# A nanobody against Bergeyella zoohelcum arsenate reductase

The nanobody covered a patch of loops, helices and a strand on arsenate reductase from Bergeyella zoohelcum, where nonpolar side chains lay among charged ones. All structures and outcomes here were in silico predictions, with binding judged from a model's interface score rather than measured.

Target sequence: MLRIYHNNRCSKSRAAKEALTLCNMPFETVEYLNTPLTAEQIKTLFRKMNGVTVRDLCREKLSETATDEEIFQFLAENPKALQRPIVEYGDKAIIGRPTELVEDFLKQISNE

Starting nanobody: QVQLQESGGGLEQAGDSLRLSCAASGLTSNRFIIGWFRQAPGKEREFVAYIIWSGGYTYYTNSVKGRFTISRDNAKNTVYLQMNSLKPEDTAVYYCARVRLFRDAENPSEYDYWGQGTQVTVSS

Co-folded model of the target and the binder:
């Protein structure tokens, strides 16, 4: 199932959602500011990502000594700090910044 | 530590071409973006173009689309800005800068390393 973790006030998130709409695949929109993700849900998303660090999930500066577990918990408690958009398909996920990464991801999915 | 050095600026006539170079050192990964920005006297620094290093994807501000091309040479750790069909409004100090992937690459405040700048002047 194709899913976007979306913030409509973010231009990159809107651009990604538009790209998903244009590819004419069914997708689910998760408005994570309204329904925050748990630390476990954020970890699950992270495990689907390639070439991403836990710190890349956070928009805000973090202590250099913060552990991955502390970062997951921080993001669960502070959903505005979660980097967006996130696009998920099956066992794969990406951070869609810049937006060209979303288009590349959608191309890869269509070839499977 | 990442260091960036621009070169290739100069005085040109409208309609001419110029190529800027941005030599990078201290790059420890390929998960970054190199951007070009420019600043005319009395104006804010504005986005020109960026290239995503690992995939080679590029993006341009509207006023330079079709005239400017950003490219890279992995062997030399160098990014180029080829500027064709120059206009007087292209006159500015041009800066290259680097940001980690997954940031807002059009926003100069997101960039963590900056070059010193190179002057481009275009006369009619």
């Amino acid at each position: 199932m194709l899913r976007i973790y979306h913030n409509n006030r973010c231009s990159k998130s809107r651009a990604a959602k538009e790209a998903l709409t244009l590819c004419n695949m069914p997708f689910e929109t998760v408005e994570y500011l309204n329904t925050p993700l748990t630390a476990e849900q954020i970890k699950t998303l992270f495990r689907k990502m390639n070439g991403v660090t836990v710190r890349d999930l956070c928009r805000e500066k973090l202590s250099e000594t913060a552990t991955d577990e502390e970062i997951f918990q921080f993001l669960a408690e502070n959903p505005k700090a979660l980097q967006r958009p996130i696009v998920e398909y099956g066992d794969k996920a990406i951070i869609g910044r810049p937006t060209e990464l979303v288009e590349d991801f959608l191309k890869q999915i269509s070839n499977e | 530590q990442v260091q960036l050095q621009e070169s290739g600026g100069g005085l040109e006539q409208a309609g001419d071409s110029l190529r800027l170079s941005c030599a990078a050192s201290g790059l420890t990964s390929n998960r970054f973006i190199i951007g070009w920005f420019r600043q005319a006297p009395g104006k804010e620094r504005e986005f020109v173009a960026y290239i995503i290093w690992s995939g080679g994807y590029t993006y341009y501000t509207n006023s330079v689309k079709g005239r400017f091309t950003i490219s890279r040479d992995n062997a030399k750790n160098t990014v180029y800005l080829q500027m064709n069909s120059l206009k007087p409004e292209d006159t500015a100090v041009y800066y290259c800068a680097r940001v980690r992937l997954f940031r807002d690459a059009e926003n100069p405040s997101e960039y963590d390393y900056w070059g010193q700048g190179t002057q481009v002047t275009v006369s009619s």

Numbering runs sequentially along each chain, not by an antibody scheme. The patch included the target's nonpolar Val52, Ile95, Pro98 and Leu101, acidic Asp56, Glu100 and Asp104, and basic Lys12 and Arg97. Both chains began with a Leu101 and an Asp104. All substitutions were in the binder, and each variant was built on and compared with the best design so far.

1. L101F/R103W enlarged two CDR3 residues. The binder's Leu101 had grazed the target's Asp56, Arg97 and Pro98, and its Arg103 had hydrogen-bonded to the backbone of target Cys58. The result was a large predicted loss. The model could not place the binder reliably, perhaps because the two new aromatic side chains crowded the loop.

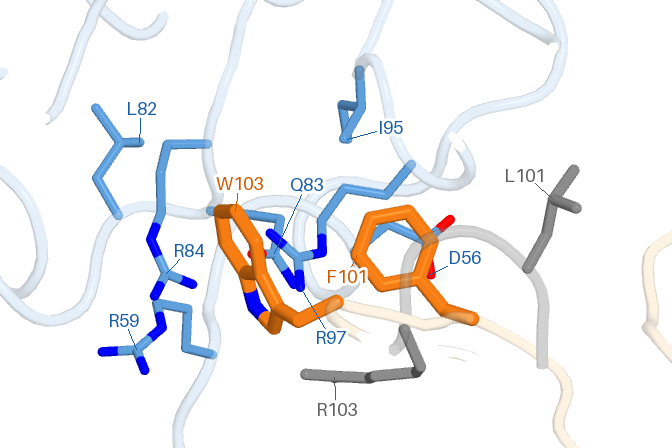
L101F/R103W laid onto the earlier pose near target Asp56, Gln83 and Arg97, with old side chains gray, new ones orange and target residues blue. Only one of the repeated predictions is pictured each time, with dashes for its possible hydrogen bonds; the discussion ignores those that don't recur across predictions.

2. Y57N/R100K/R103M replaced CDR2's Tyr57, which lay against target Glu100 and Asp104 and hydrogen-bonded to the latter, along with Arg100, salt-bridged to target Asp56, and Arg103, bonded to target Cys58. This variant was inferior by the score. Asn57 kept only the hydrogen bond, and Lys100 and Met103 found no stable partners. The binder's Arg31 took over the salt bridge, but its Phe102 lost a backbone bond to target Arg97. The thinner interface probably explained the decline.

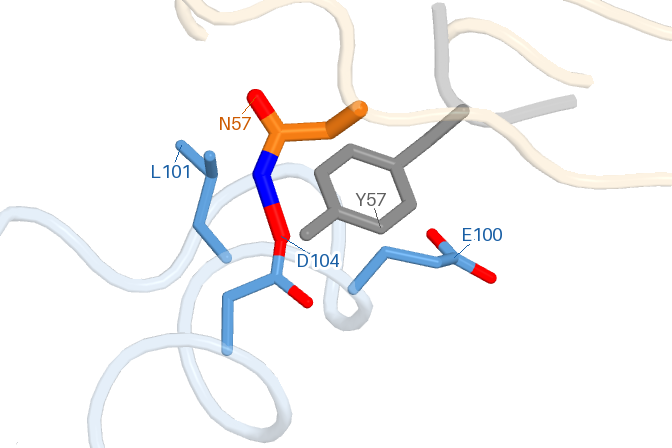
Y57N beside target Glu100, Leu101 and Asp104.

3. R31K/Y57F/R103S altered CDR1's Arg31, which touched and hydrogen-bonded to target Gly51, Tyr57 on the target's acidic helix, and Arg103 at target Cys58. The score was essentially unchanged, and the variant was not kept. Lys31 paired with target Asp56 in place of Arg100, Phe57 packed without a hydrogen bond, and Ser103 only brushed target Arg97. Among other shifts, the binder's Tyr59 settled against target Glu100 and Phe102 lost its bond to target Gln83. Gains and losses may have cancelled.

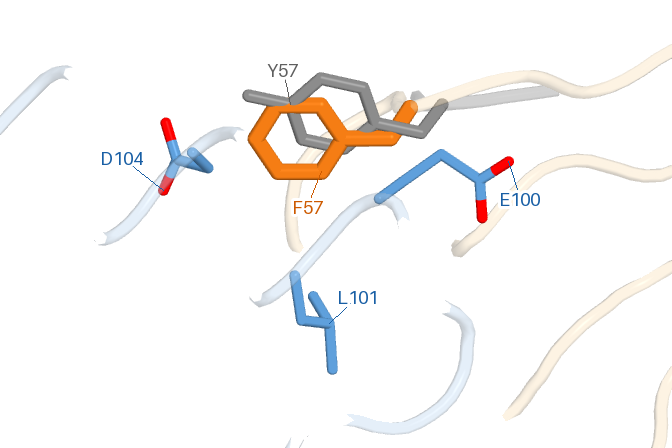
Y57F beside target Glu100, Leu101 and Asp104.

4. Y59S shrank a CDR2 tyrosine that had made only glancing contact with target Glu100. It brought a predicted gain and was carried forward. Ser59 was just as marginal to the interface, so the contacts did not explain the benefit, although this substitution, made alone, could be credited with it.

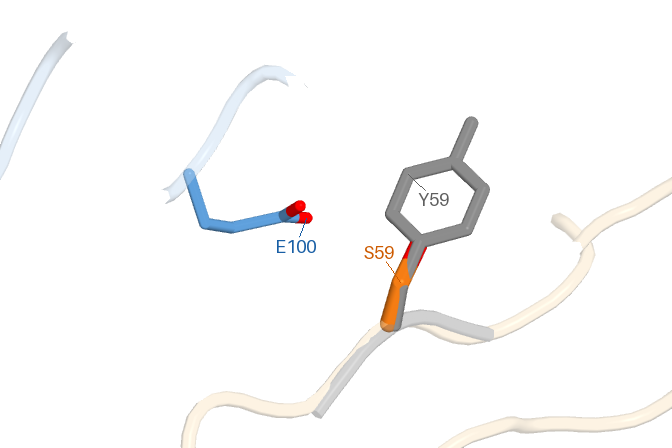
Y59S near target Glu100.

5. R31N/E106T removed two charges: Arg31, hydrogen-bonded to the backbone of target Gly51, and CDR3's Glu106, salt-bridged to target Lys12. A predicted loss followed. Asn31 preserved the backbone bond, but Thr106 had no lasting contact, and the binder's Tyr50 stopped packing against target Glu100. The missing charge pair was a plausible cause, though it was not tested alone.

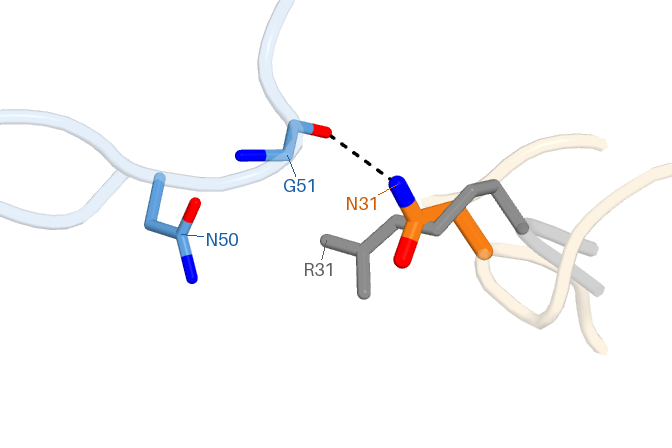
R31N next to target Asn50 and Gly51.

6. Y50F/D104N changed CDR2's Tyr50, which rested on target Pro98 and Glu100 and hydrogen-bonded to Glu100, and the binder's Asp104, which paired with target Lys12. The variant was far inferior by the score. No dependable binding mode emerged. Both substitutions nearly preserved shape, suggesting that the hydroxyl, the negative charge or both mattered.

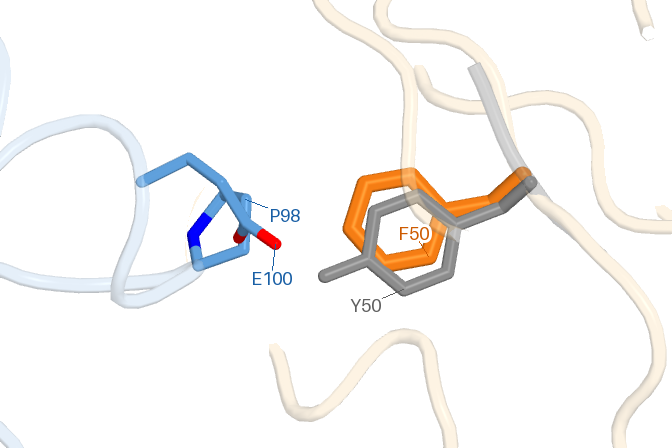
Y50F with target Pro98 and Glu100.

7. Y50I/Y57F/F102T involved both tyrosines facing target Glu100, plus CDR3's Phe102. That ring had nestled among the target's Val52, Asp56, Ile95 and Leu101, while its backbone bonded to target Gln83 and Arg97. The predicted loss was large, and the binder's position became uncertain. Threonine was probably too small for the pocket, but both tyrosine hydroxyls had gone as well.

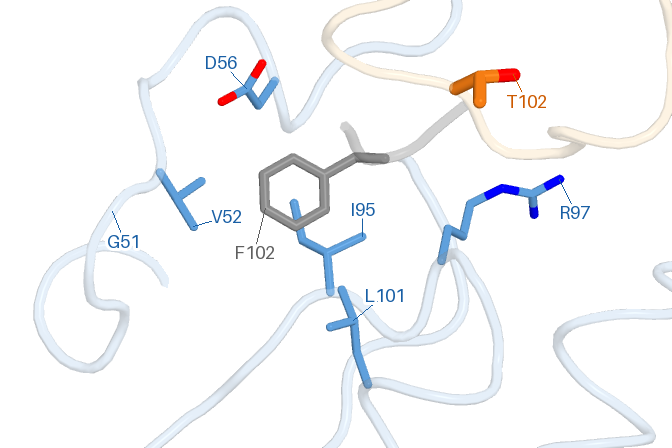
F102T laid onto the earlier pose among target Val52, Asp56, Ile95 and Leu101.

8. R31D/I33L/F102W reversed the charge of Arg31, bonded to target Gly51, swapped Ile33 on target Pro98 for its isomer, and enlarged the pocket-filling Phe102. Superior by the score, this became the best design so far. Asp31 only skimmed Gly51, and Leu33 stayed on Pro98. Trp102 kept both backbone bonds and packed against target Gly51, Val52, Asp56 and Ile95, though no longer Leu101. The broader ring may have helped, but its share could not be separated.

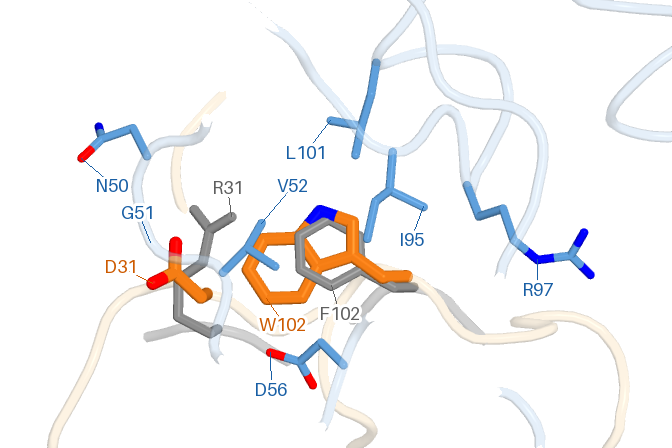
F102W/R31D with target Gly51, Val52, Asp56 and Ile95.

9. Y57G/S59Y/D104G stripped the side chains from Tyr57, on target Glu100 and Asp104, and from the binder's Asp104, paired with target Lys12. It also restored tyrosine at 59, where serine had grazed Glu100. A large predicted loss resulted, with no trustworthy placement. The glycines removed contacts and probably loosened two loops, while Tyr59 undid an earlier gain.

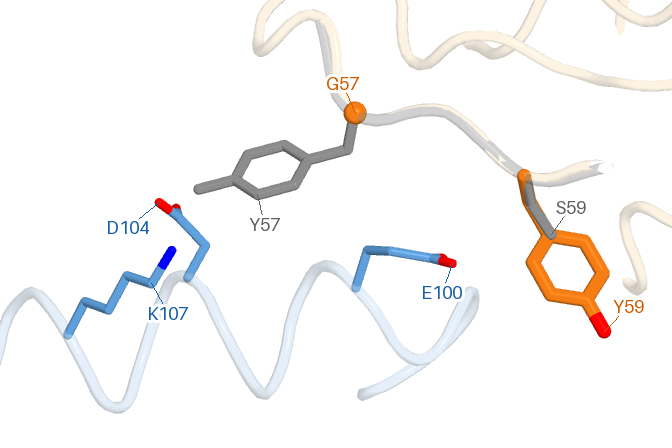
Y57G/S59Y laid onto the earlier pose near target Glu100, Asp104 and Lys107.

10. G55L/W102F/S109D changed CDR2's Gly55 and CDR3's Ser109, neither in regular contact with the target, and returned Trp102 in the pocket to phenylalanine. The combination gave a predicted gain, and all three were carried forward. Leu55 now packed against target Asp104, Phe102 traded target Gly51 for Leu101, and Asp109 made no stable contact. The added surface from Leu55 was a likely contributor, so the result did not establish phenylalanine as the better ring.

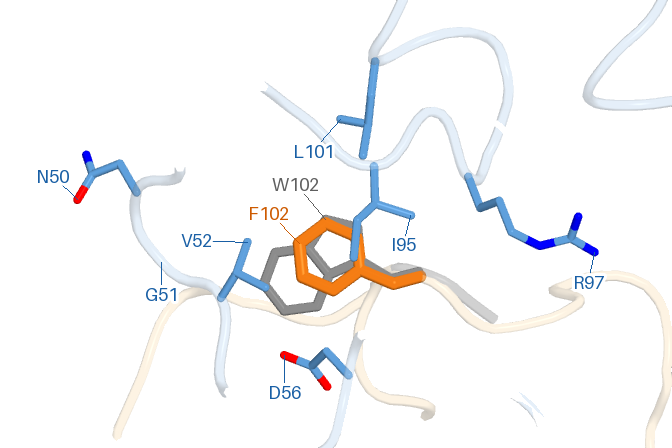
W102F among target Val52, Asp56, Ile95 and Leu101.

11. V99I/F102W lengthened CDR3's Val99, which had no persistent target contact, and again put tryptophan in place of Phe102 against target Val52, Asp56, Ile95 and Leu101. The variant was superior by the score and became the best design so far. Ile99 stayed off the target, while Trp102 once more reached Gly51 instead of Leu101. The larger ring may have fitted better, or Ile99 may have supported the loop from within.

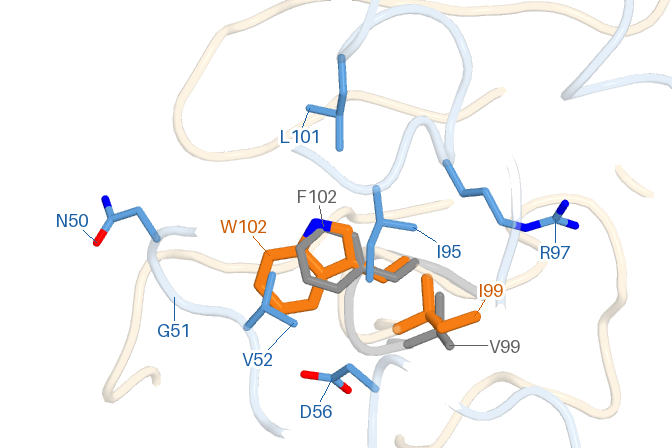
F102W/V99I with target Gly51, Val52, Asp56 and Ile95.

12. Y50V/T58Y/S59T replaced Tyr50, packed on target Pro98 and bonded to Glu100, and two CDR2 residues at the fringe of Glu100. This produced a large predicted loss. Val50 no longer held any target contact, and Tyr58 and Thr59 remained peripheral. Losing the tyrosine's reach and hydroxyl was the likeliest reason, consistent with both earlier variants at position 50.

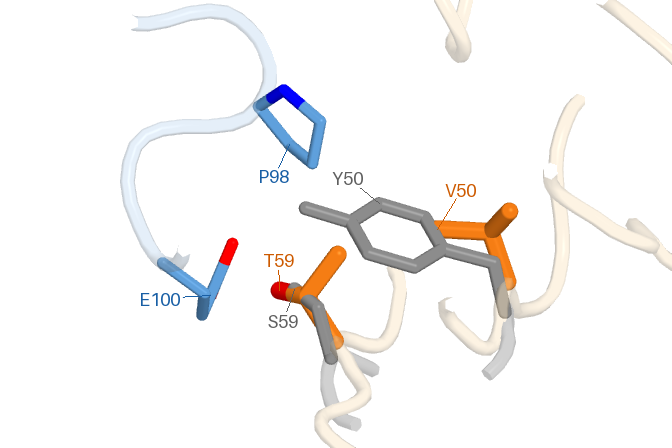
Y50V/S59T near target Pro98 and Glu100.

13. D31Q/L55M/Y57H changed Asp31, loosely beside target Gly51, and Leu55 and Tyr57, which both leaned on target Asp104. By the score, the variant was inferior. Gln31 stayed marginal, and Met55 extended its packing to target Leu101. His57 kept contact with target Glu100 but lost both the packing and the hydrogen bond at Asp104, probably because it was too short to span the two.

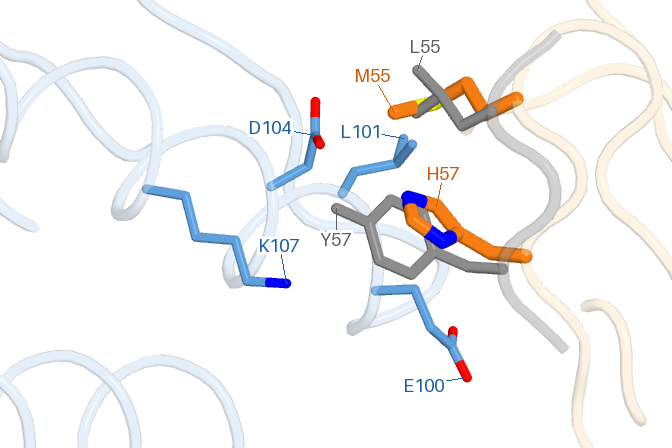
Y57H/L55M along target Glu100, Leu101, Asp104 and Lys107.

14. D31S/I52T/Y57Q substituted Asp31 at the edge of target Gly51, CDR2's Ile52 on target Pro98 and Leu101, and Tyr57 on the acidic helix. The model returned a large predicted loss and no well-defined complex. Threonine would have put a hydroxyl against a nonpolar patch, and glutamine lacked tyrosine's flat ring, so either could have been responsible.

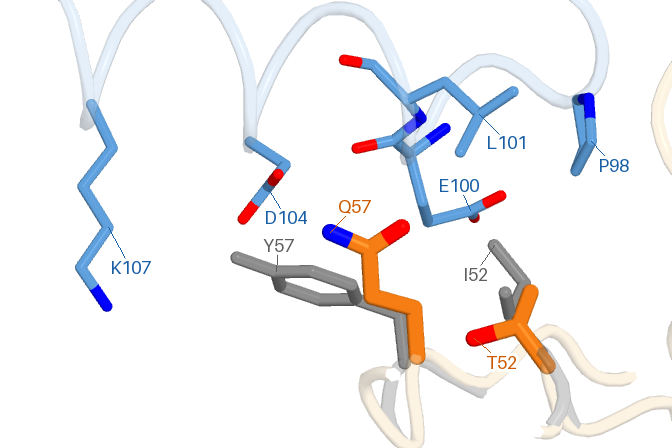
Y57Q/I52T laid onto the earlier pose by target Pro98, Glu100, Leu101 and Asp104.

15. D31S/L33V/Y57H shortened Asp31 near target Gly51, Leu33 on target Pro98, and Tyr57 across target Glu100 and Asp104. It proved far inferior by the score. Ser31 drifted out of contact, Val33 still met Pro98, and His57 again packed only on Glu100. The loss exceeded that of the other His57 variant, hinting that the smaller CDR1 residues added a cost or that Met55 had cushioned the earlier one.

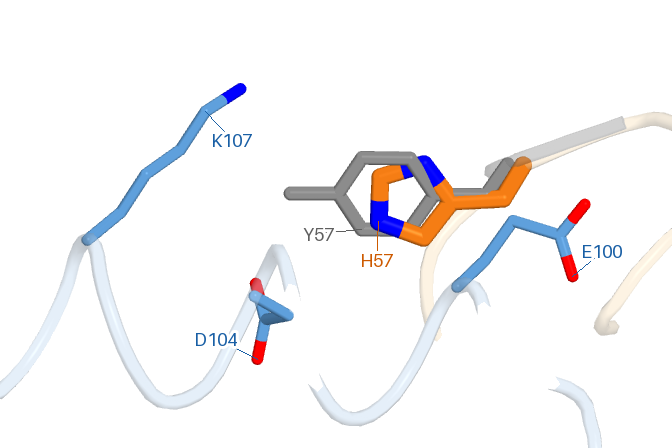
Y57H near target Glu100, Asp104 and Lys107.

16. S59Q/L101I/D104E altered three lightly engaged binder residues: Ser59 by target Glu100, Leu101 by target Arg97, Pro98 and Leu101, and Asp104, which by now only grazed target Lys12 and Arg97. The outcome was a large predicted loss. Glu104 nevertheless formed salt bridges with both basic residues, Ile101 packed on target Leu101, and Gln59 stayed peripheral. However, Trp102 lost its backbone bond to Arg97, suggesting that the new contacts came at the expense of CDR3's fit.

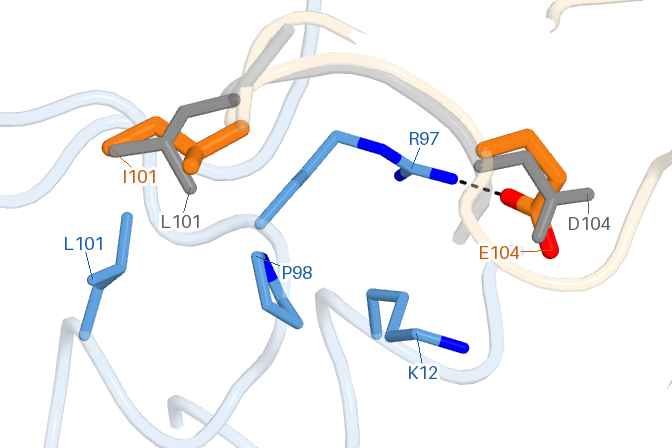
L101I/D104E with target Lys12, Arg97, Pro98 and Leu101.

17. I52L/S59L/W102D changed Ile52 on target Pro98 and Leu101, Ser59 near target Glu100, and Trp102 in the pocket. The variant was heavily inferior by the score, and its pose was unresolved. Aspartate would have left the nonpolar pocket unfilled and brought a negative charge close to target Asp56, a plausible explanation even with the other substitutions present.

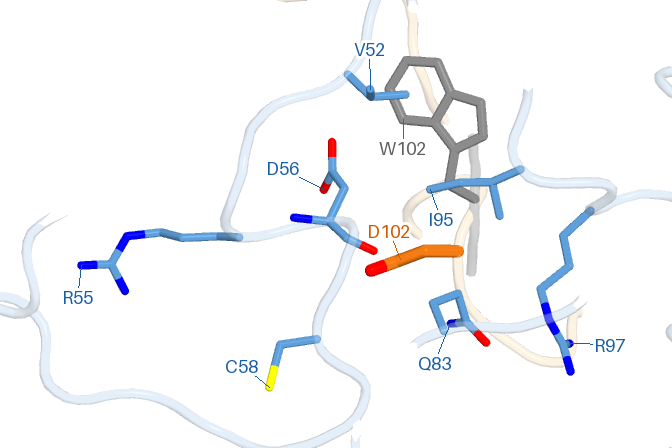
W102D among target Val52, Asp56, Ile95 and Arg97.

18. I52V/D104W trimmed Ile52, which covered target Pro98 and Leu101, and put a bulky ring at the binder's Asp104, on the margin of target Lys12 and Arg97. Here the predicted loss was large, with no credible docking. Valine may have left a gap, while tryptophan removed a charge suited to its basic neighbors and may have distorted CDR3.

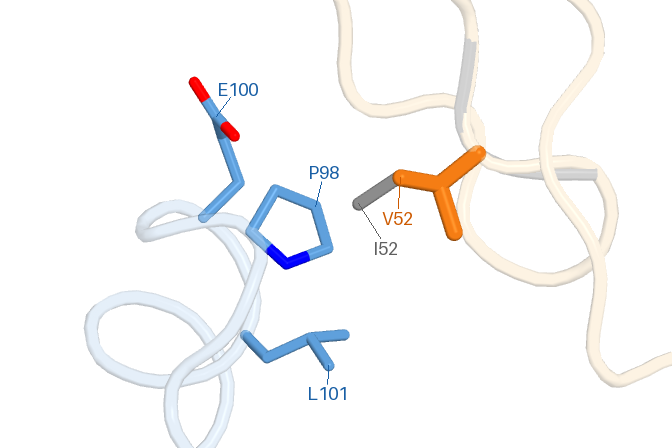
I52V laid onto the earlier pose by target Pro98, Glu100 and Leu101.

19. Y57F/S59N removed the hydroxyl through which Tyr57 bonded to target Asp104 and enlarged Ser59 beside target Glu100. The pair registered a predicted loss. Phe57 still packed on both acidic residues, and Asn59 remained at the periphery. The missing hydrogen bond may have mattered, but Y57F had also appeared in a neutral variant, so Asn59 or the changed surroundings could have contributed.

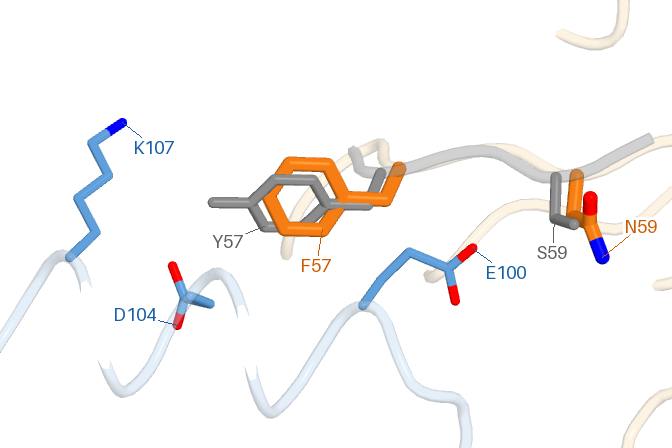
Y57F/S59N near target Glu100, Asp104 and Lys107.

The best design overall was variant 11, carrying R31D/I33L/G55L/Y59S/V99I/F102W/S109D. It was far superior to the start by the score, and its interface was modelled with confidence.

Final nanobody: QVQLQESGGGLEQAGDSLRLSCAASGLTSNDFLIGWFRQAPGKEREFVAYIIWSLGYTSYTNSVKGRFTISRDNAKNTVYLQMNSLKPEDTAVYYCARIRLWRDAENPDEYDYWGQGTQVTVSS

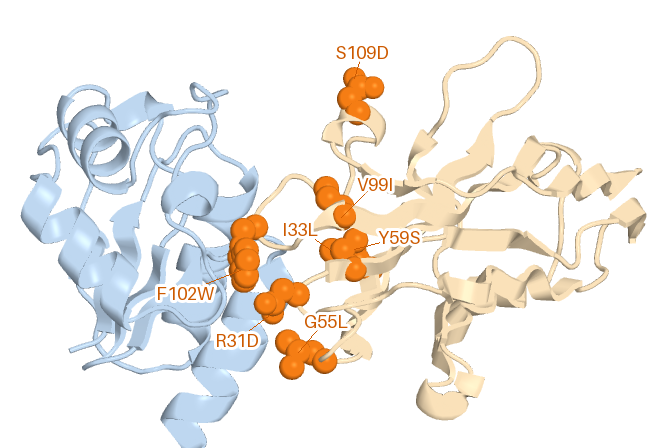
The whole final complex, with the target pale blue, the binder pale orange and side chains that differ from the start as orange spheres.

The predictions favored a large aromatic residue at binder position 102, tryptophan in the final design, lying against target Gly51, Val52, Asp56 and Ile95, with its backbone bonded to Gln83 and Arg97. Nearby, the binder's Arg100 supplied a positive charge for target Asp56 and a hydrogen bond to the Gly51 backbone. Target Pro98 and Leu101 suited aliphatic cover, with binder Leu33 on the proline and Ile52 on both. The target's acidic helix suited tyrosines at binder positions 50 and 57, whose rings packed while their hydroxyls could bond to Glu100 and Asp104, with Leu55 adding cover at the edge. Serine was preferred at binder position 59, and the best design retained its own Asp104 and Glu106, which had originally paired with target Lys12.

The predictions disfavored variants with a small or charged residue at binder position 102, any tested replacement of Tyr50, Ile52 or the binder's Asp104, or a shorter side chain than phenylalanine's ring system offered at 57. Added salt bridges did not rescue a variant that lost a CDR3 backbone bond. Because nearly all substitutions came in groups, these preferences were inferences from recurring patterns.